Mutating a minibinder against a Rhizopus transposase domain

The target is a Tc1-like transposase DDE domain-containing protein from Rhizopus, possibly just one domain of the full protein.

Target sequence: MKERYEFARAHLSWTIDDWKKVIFSDEAKVNRIGSDGLQWTWTNGDKLKDFQVQHMIKHGGGSLMLWGCLTWHGVGYLSNIKGSINSDFYIGILEDELMKTIDWYDLEKEDIIFQQDNASIHTAKKVSEWLDNNNITVLRWPSHSPDLNPIENLWSILKRRLLQYEKQPDGMLELWSRVENVWESITQNECQKLIESMPKRIKAVYNAKGGHTKY

The binder is a 93-residue helical miniprotein, starting from this sequence: EEEEEELEEENRQNFERFRRHLLRFAEEYGFDPEAYERILEEFEERLESISPEDARKMLRRMMRLLRYMERYPRYFGDEDYYERLLRLLNRFR

This is the structural model for those sequences.
């Protein structure tokens, strides 16, 4: 709570023009059958049991790990993470997907602020040195703060639109193709509206004195 | 109305990004820029003749193909990339 409160206090004066410079990033998992979004409901017992059985039967397994980013200009390049992620692999994502996103939107490294969470692979010395050597300003993010990161809403949109497909994908290649299609369907206006919510997110955390918010 | 105007502006911005990146790709790999400029003129004309929503779908496919080309430049020659662009253009006829 103290770290979140201090972050919110430090950024109360940030305007939308300040947040426009931030590239928000995150990792996410997408399951082949979309069971992530199921809601638990309690009735007098029996309906929930049937739902749990149906969930287990329909959950076919297999998942994608994704890395992506959100900019004022639109979504960034999406990475399909294969295997275990470590700091060397993460630097590969930064060298490819992040740098190509910056290039695609005609941004200057000096004019952007890169956001990443505090995962140990993101804060490793070699990653910090890579970011420094490339003159990329990093926004220091508070621990346990997904409600502050508007990219979480992009993952929700992605998962929701993936559910609009009538059938399960034939395999992981088709799942990836669907993910790419849905990711690219996210409009610049949708990205801008999410980033425009940042002053409200900051104020909510400040008013909650670092507590959790509705975000 | 307002969403249509926002979409038209987004489409215009994305087409100019596509144009710039495609021509840079052609120059980087020694491809004929005049051929790519001609196909870009046909894309622009087509995008103006269809609805903003359909233009956005077409632009997404154009941009996806370009990202694929940039990721795998060593696997394809100039004629192969140009023919892929032509096939994309023809799907929207």
């Amino acid at each position: 709570m103290k770290e979140r409160y201090e972050f919110a206090r430090a950024h109360l004066s940030w305007t939308i023009d300040d947040w426009k410079k931030v590239i928000f990033s995150d990792e996410a998992k997408v399951n082949r059958i979309g069971s992530d979004g199921l809601q638990w409901t309690w009735t007098n017992g029996d309906k929930l049991k049937d739902f749990q059985v149906q969930h287990m039967i329909k959950h076919g397994g297999g998942s994608l790990m994704l890395w992506g980013c959100l900019t004022w200009h639109g979504v960034g390049y999406l990475s399909n993470i294969k295997g275990s992620i470590n700091s060397d692999f993460y630097i590969g994502i930064l060298e490819d997907e992040l740098m190509k996103t910056i290039d695609w939107y005609d941004l200057e490294k000096e004019d952007i602020i890169f956001q990443q969470d505090n995962a140990s692979i993101h804060t490793a010395k070699k990653v910090s040195e890579w970011l420094d050597n490339n003159n990329i300003t990093v926004l220091r993010w508070p621990s346990h703060s997904p409600d502050l990161n508007p990219i979480e809403n992009l993952w929700s949109i992605l998962k929701r639109r993936l559910l609009q497909y009538e059938k399960q994908p034939d395999g992981m290649l088709e799942l990836w193709s669907r993910v790419e299609n849905v990711w690219e369907s996210i409009t610049q206006n949708e990205c801008q509206k999410l980033i425009e919510s940042m002053p409200k997110r900051i104020k909510a955390v400040y008013n909650a004195k670092g507590g959790h918010t509705k975000y | 109305e307002e969403e249509e105007e926002e979409l038209e502006e987004e489409n215009r911005q994305n087409f100019e990004r596509f144009r710039r990146h495609l021509l840079r790709f052609a120059e980087e790999y020694g491809f004929d820029p005049e051929a790519y400029e001609r196909i870009l003129e046909e894309f622009e004309e087509r995008l103006e003749s269809i609805s903003p929503e359909d233009a956005r779908k077409m632009l997404r496919r154009m941009m996806r193909l370009l990202r694929y080309m940039e990721r795998y430049p060593r696997y394809f020659g100039d004629e192969d990339y140009y023919e892929r662009l032509l096939r994309l253009l023809n799907r929207f006829r």

The target site combines aromatic residues (Tyr77, Trp104, Tyr105) with acidic ones (Asp103, Asp106, Glu180, Glu184). The binder's first helix meets the stretch from Asp103 to Asp106, along with Thr187 and Gln188. Its third helix, rich in arginine, faces Tyr77, Trp104 and the stretch from Asn181 to Thr187.

All structures and binding outcomes here are predicted by computation, and none is measured. Each round mutates the baseline, meaning the best design so far, and is compared with it.

Round 1. Binder Arg24 to Gln and Arg60 to Ile together give a variant predicted to bind worse. In the baseline, Arg24 forms a salt bridge with target Asp103, while Arg60 hydrogen-bonds to Asn181 and lies against Glu184 and Ser185. The variant has no reliable pose. Removing positive charge beside an acidic surface may be costly, but neither mutation can be singled out, and both are dropped.

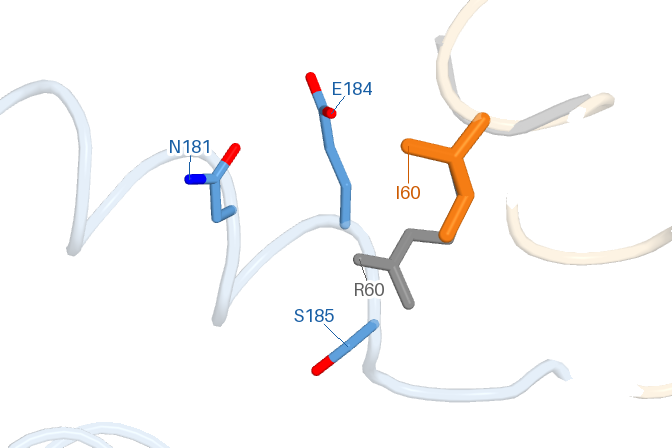
Binder Arg60 to Ile near target Asn181, Glu184 and Ser185, with the old side chain gray, the new one orange and target residues blue. Here and below, any dashes link polar atoms that lie close in one sampled model; only those that persist from model to model count as bonds in the text.

Round 2. If binder Arg67 becomes Phe, binding is expected to stay about the same. The arginine rests on target Tyr77 and pairs with Glu184. The ring keeps the Tyr77 contact and reaches Lys100, but the salt bridge goes, as does binder Arg60's hydrogen bond to target Asn181. New packing may offset these losses. The baseline stands.

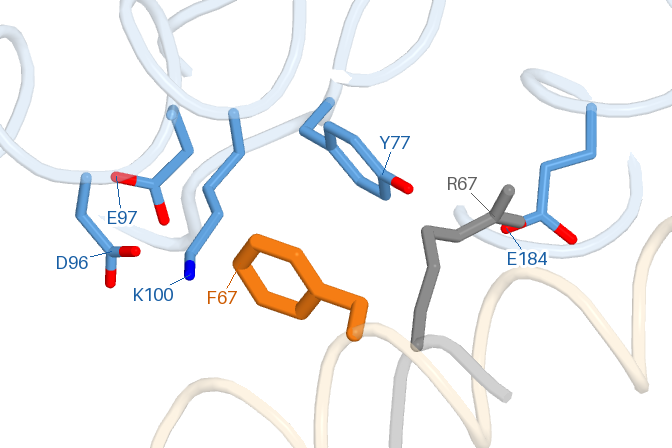
Binder Arg67 to Phe among target Tyr77, Asp96, Glu97, Lys100 and Glu184.

Round 3. With Arg20 to Lys, the binder likely ranks alongside the baseline. Lysine preserves the salt bridge to target Asp106 and also packs against that residue, suggesting that either positive side chain serves. Binder Arg60 again loses its bond to target Asn181 at no evident cost. Arg20 stays.

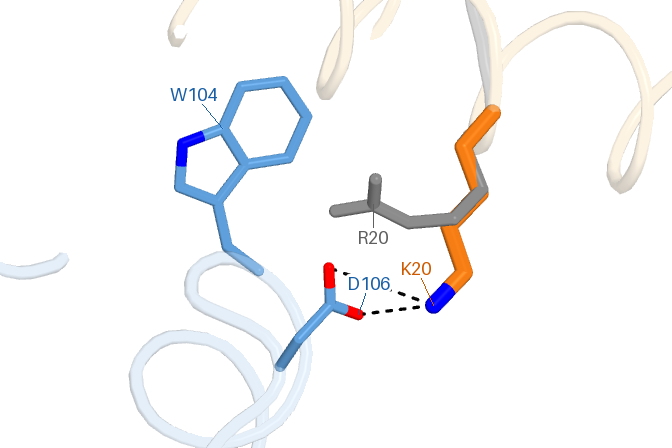
Binder Arg20 to Lys beside target Trp104 and Asp106.

Round 4. The variant combining binder Glu10 to Arg with Arg64 to Asp is a weaker binder in the prediction. Glu10 normally sits against target Thr187 and Gln188, hydrogen-bonding to the latter's backbone, and Arg64 pairs with Glu184. The variant cannot be placed with confidence. Aspartate would be expected to repel Glu184, though the paired changes leave its share unknown. Neither is kept.

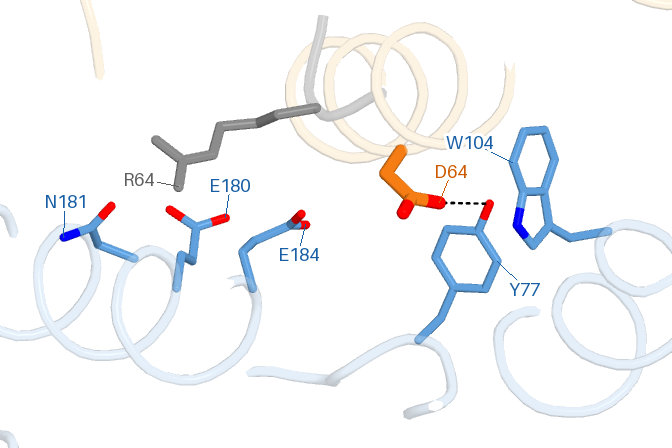
Binder Arg64 to Asp with target Tyr77, Trp104, Glu180, Asn181 and Glu184.

Round 5. With Gln13 to Ala, the modelled binder performs like the baseline. The glutamine only grazes target Gln188, and alanine makes no lasting contact. So marginal a contact appears to contribute little, and the baseline is unchanged.

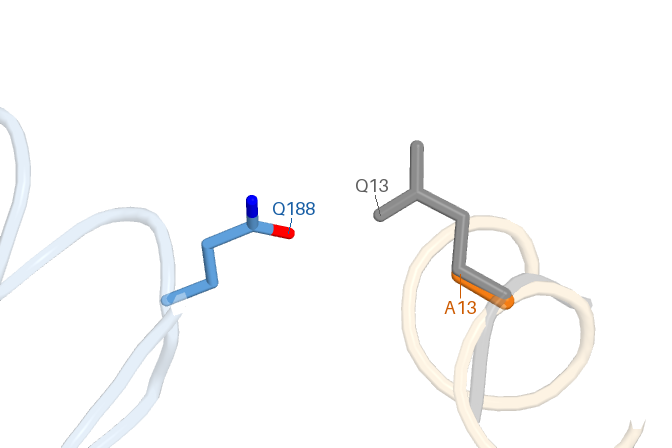
Binder Gln13 to Ala near target Gln188.

Round 6. The binder Arg17 to Val variant is predicted to bind the target worse. Arg17 lies against target Trp104 and Tyr105, where its long chain and flat, charged tip suit aromatic rings. With valine, no dependable pose emerges. The short side chain probably cannot cover the same surface, so Arg17 remains.

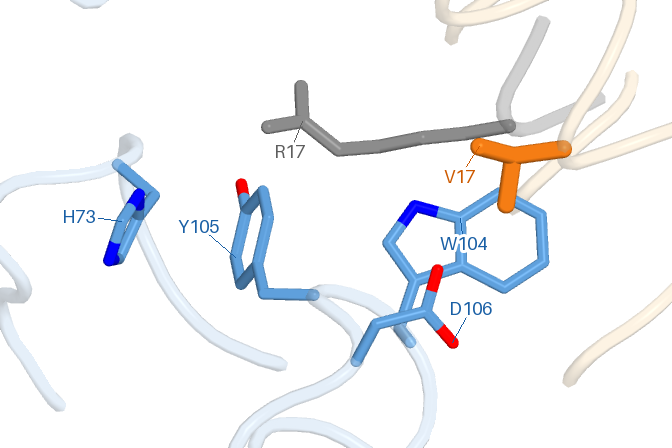
Binder Arg17 to Val with target His73, Trp104, Tyr105 and Asp106.

Round 7. If binder Arg20 becomes Tyr, predicted binding is compromised. Tyrosine cannot replace the salt bridge to target Asp106, and the binder's placement becomes uncertain. Since lysine is tolerated here, the likely requirement is a flexible, positively charged side chain. The mutation is discarded.

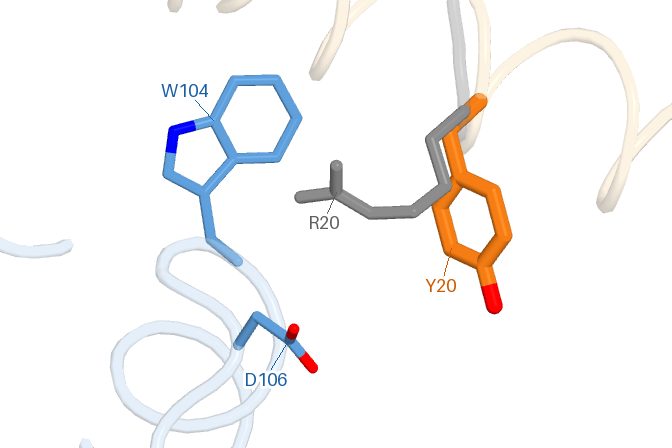
Binder Arg20 to Tyr beside target Trp104 and Asp106.

Round 8. With Glu10 to Arg alone, the binder likely ranks below the baseline. No trustworthy pose replaces the one in which glutamate meets target Thr187 and Gln188. A carboxylate can accept a hydrogen bond from a backbone amide, whereas arginine's side chain cannot. This mutation could account for round 4 without any help from Asp64, and it is dropped.

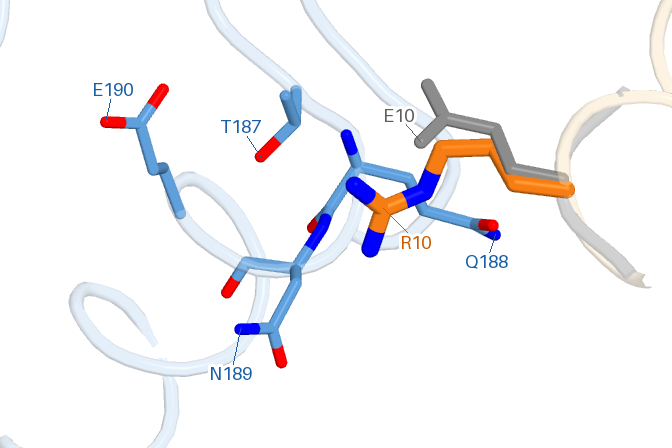
Binder Glu10 to Arg, with the variant laid onto the earlier design's pose, near target Thr187, Gln188, Asn189 and Glu190.

Round 9. The binder Glu10 to Phe variant is expected to be a weaker binder. It too lacks a well-defined pose. Both a positive side chain and a neutral ring fare poorly here, which points to the lost hydrogen bond with target Gln188's backbone, although their extra bulk may also matter. Glu10 stays.

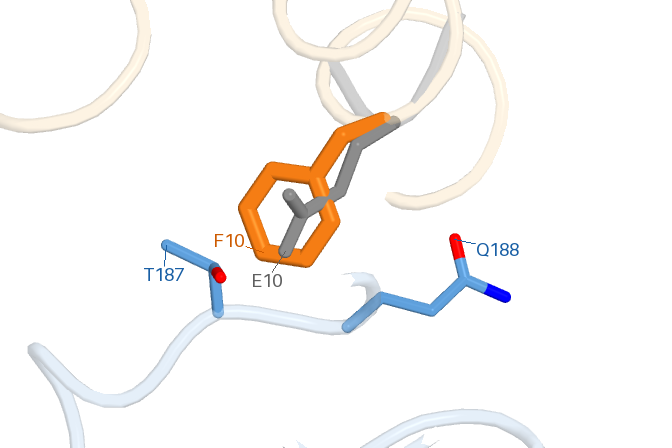
Binder Glu10 to Phe, with the variant laid onto the earlier design's pose, near target Thr187 and Gln188.

Round 10. Carrying Arg17 to His and Arg64 to Gln, the binder underperforms the baseline in the prediction. The mutations remove the arginine lying on target Trp104 and Tyr105 and the one paired with Glu184, and the complex is left unresolved. Round 6 makes position 17 a plausible cause, but Gln64 is not tested alone. Both are set aside.

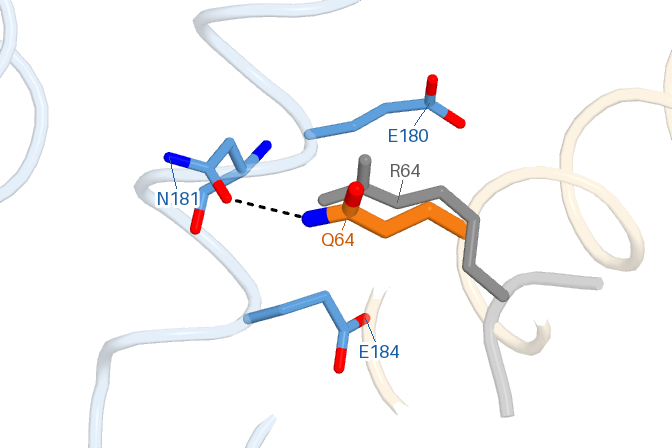
Binder Arg64 to Gln facing target Glu180, Asn181 and Glu184.

Round 11. The binder Met63 to Ile variant is predicted to bind better. Both side chains pack against target Trp104, but the branched, less flexible isoleucine may fit the ring more snugly. Nearby, binder Arg67 trades its salt bridge with target Glu184 for a hydrogen bond to Tyr77. The contacts alone do not settle the cause. Ile63 enters the baseline.

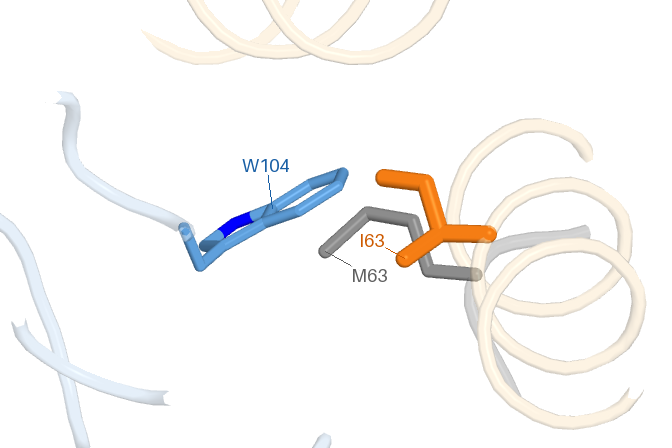
Binder Met63 to Ile against target Trp104.

Round 12. If binder Arg60 becomes Thr and Met62 becomes Leu, predicted binding improves. Threonine gives up arginine's hydrogen bonds to target Asn181 and its contact with Ser185, but still touches Glu184. Position 62 has no steady target contact before or after. Binder Arg64 now pairs with target Glu180 and hydrogen-bonds to Ser177, while binder Glu6, Gln13 and His21 lose hydrogen bonds to the target. A smaller residue at 60 may let the helix settle differently, or Leu62 may act within the binder. The credit cannot be divided, and both are carried forward.

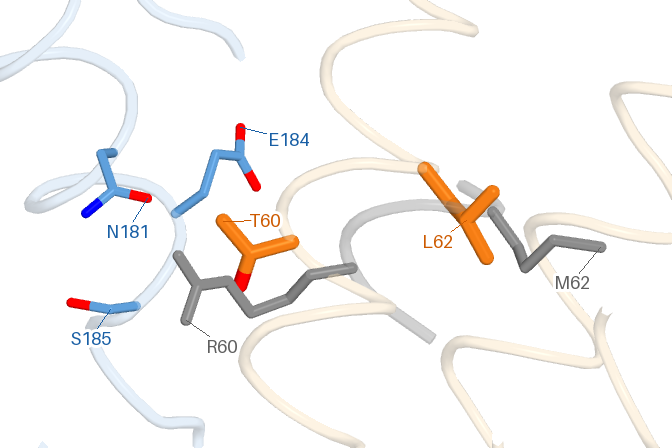
Binder Arg60 to Thr and Met62 to Leu, with target Asn181, Glu184 and Ser185.

Round 13. With Arg93 to Gln, the binder likely ranks level with the baseline. This residue ends the chain and makes no persistent target contact in either form, so its charge seems unimportant for binding. Arg93 is retained.

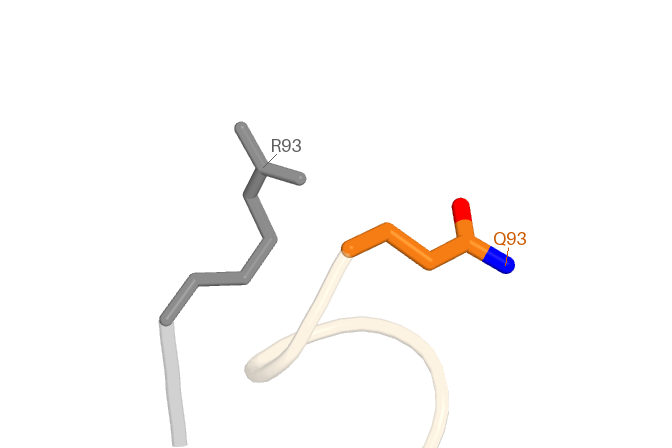
Binder Arg93 to Gln, with the old binder laid onto the new pose and no target residue close enough to draw.

Round 14. The binder Arg64 to Val variant is predicted to be a far stronger binder. Valine gives up the salt bridge to target Glu180 and the hydrogen bond to Ser177, instead packing against Glu180, Asn181 and Glu184. Binder Thr60 now touches target Asn181, His21 exchanges packing on Asp103 for a hydrogen bond, and Arg56 gains one to the Ser185 backbone. A compact nonpolar side chain probably lets the helices sit closer, resting on the carbon portions of these polar residues. Val64 joins the baseline.

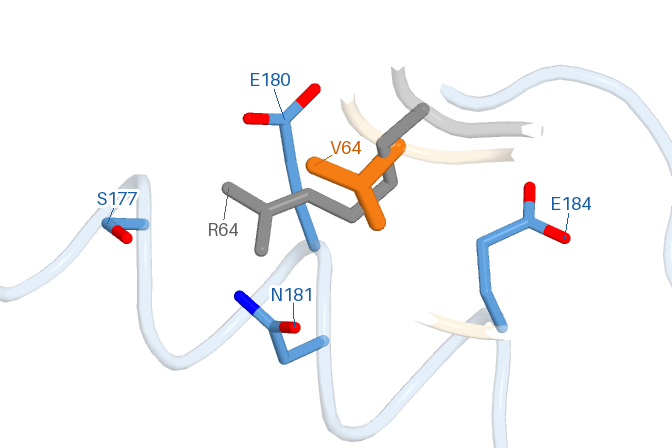
Binder Arg64 to Val with target Ser177, Glu180, Asn181 and Glu184.

Round 15. With Glu6 to Gln, the modelled binder performs much like the baseline. Glutamate only brushes target Asn189, and glutamine brushes Asn189 and Gln192. Charge appears to matter little at this edge of the interface, and the mutation is not adopted.

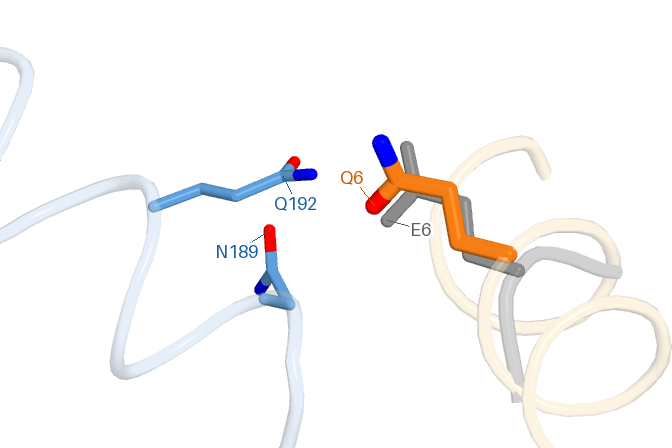
Binder Glu6 to Gln near target Asn189 and Gln192.

The best design is the round 14 variant, which carries Arg60 to Thr, Met62 to Leu, Met63 to Ile and Arg64 to Val. It is predicted to bind far better than the starting design, with a confidently modelled interface.

Final sequence: EEEEEELEEENRQNFERFRRHLLRFAEEYGFDPEAYERILEEFEERLESISPEDARKMLTRLIVLLRYMERYPRYFGDEDYYERLLRLLNRFR

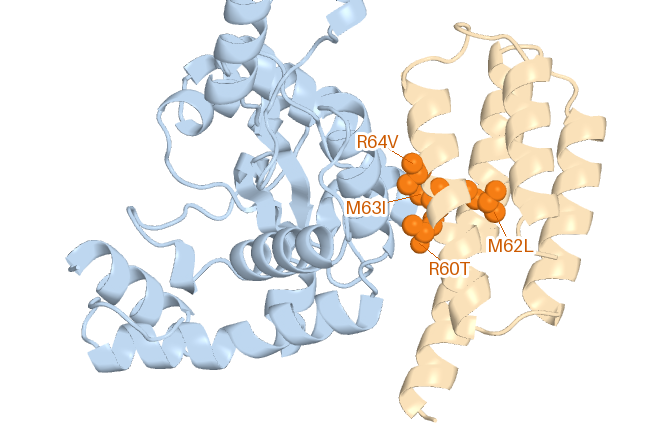
The whole final complex, with the target pale blue, the binder pale orange and side chains that differ from the start as orange spheres.

On the binder's first helix, the predictions favor long, polar side chains with specific partners: Glu10 at the backbone of target Gln188, Arg17 across Trp104 and Tyr105, and Arg or Lys at 20 beside Asp106. They disfavor Arg or Phe at 10, Val at 17 and Tyr at 20. Binder His21 and Arg24 engage target Asp103, though neither is tested alone.

In the middle of the third helix, the predictions favor compact, branched side chains: Ile63 on target Trp104, Val64 against Glu180, Asn181 and Glu184, and Thr60, whose support comes only in combination with Leu62. Arginines suit the flanks, where binder Arg56 bonds to the target backbone from Glu184 to Ile186, Arg67 meets Tyr77, Trp104 and Glu184, and Arg71 pairs with Glu180. Binder Leu66 and Glu70 add contacts with target Trp104 and Tyr77, respectively, while the changes tried at 6, 13 and 93 make little difference. Avoid assuming that every acidic patch needs an arginine opposite it: at position 64, the predictions strongly prefer close packing to a salt bridge.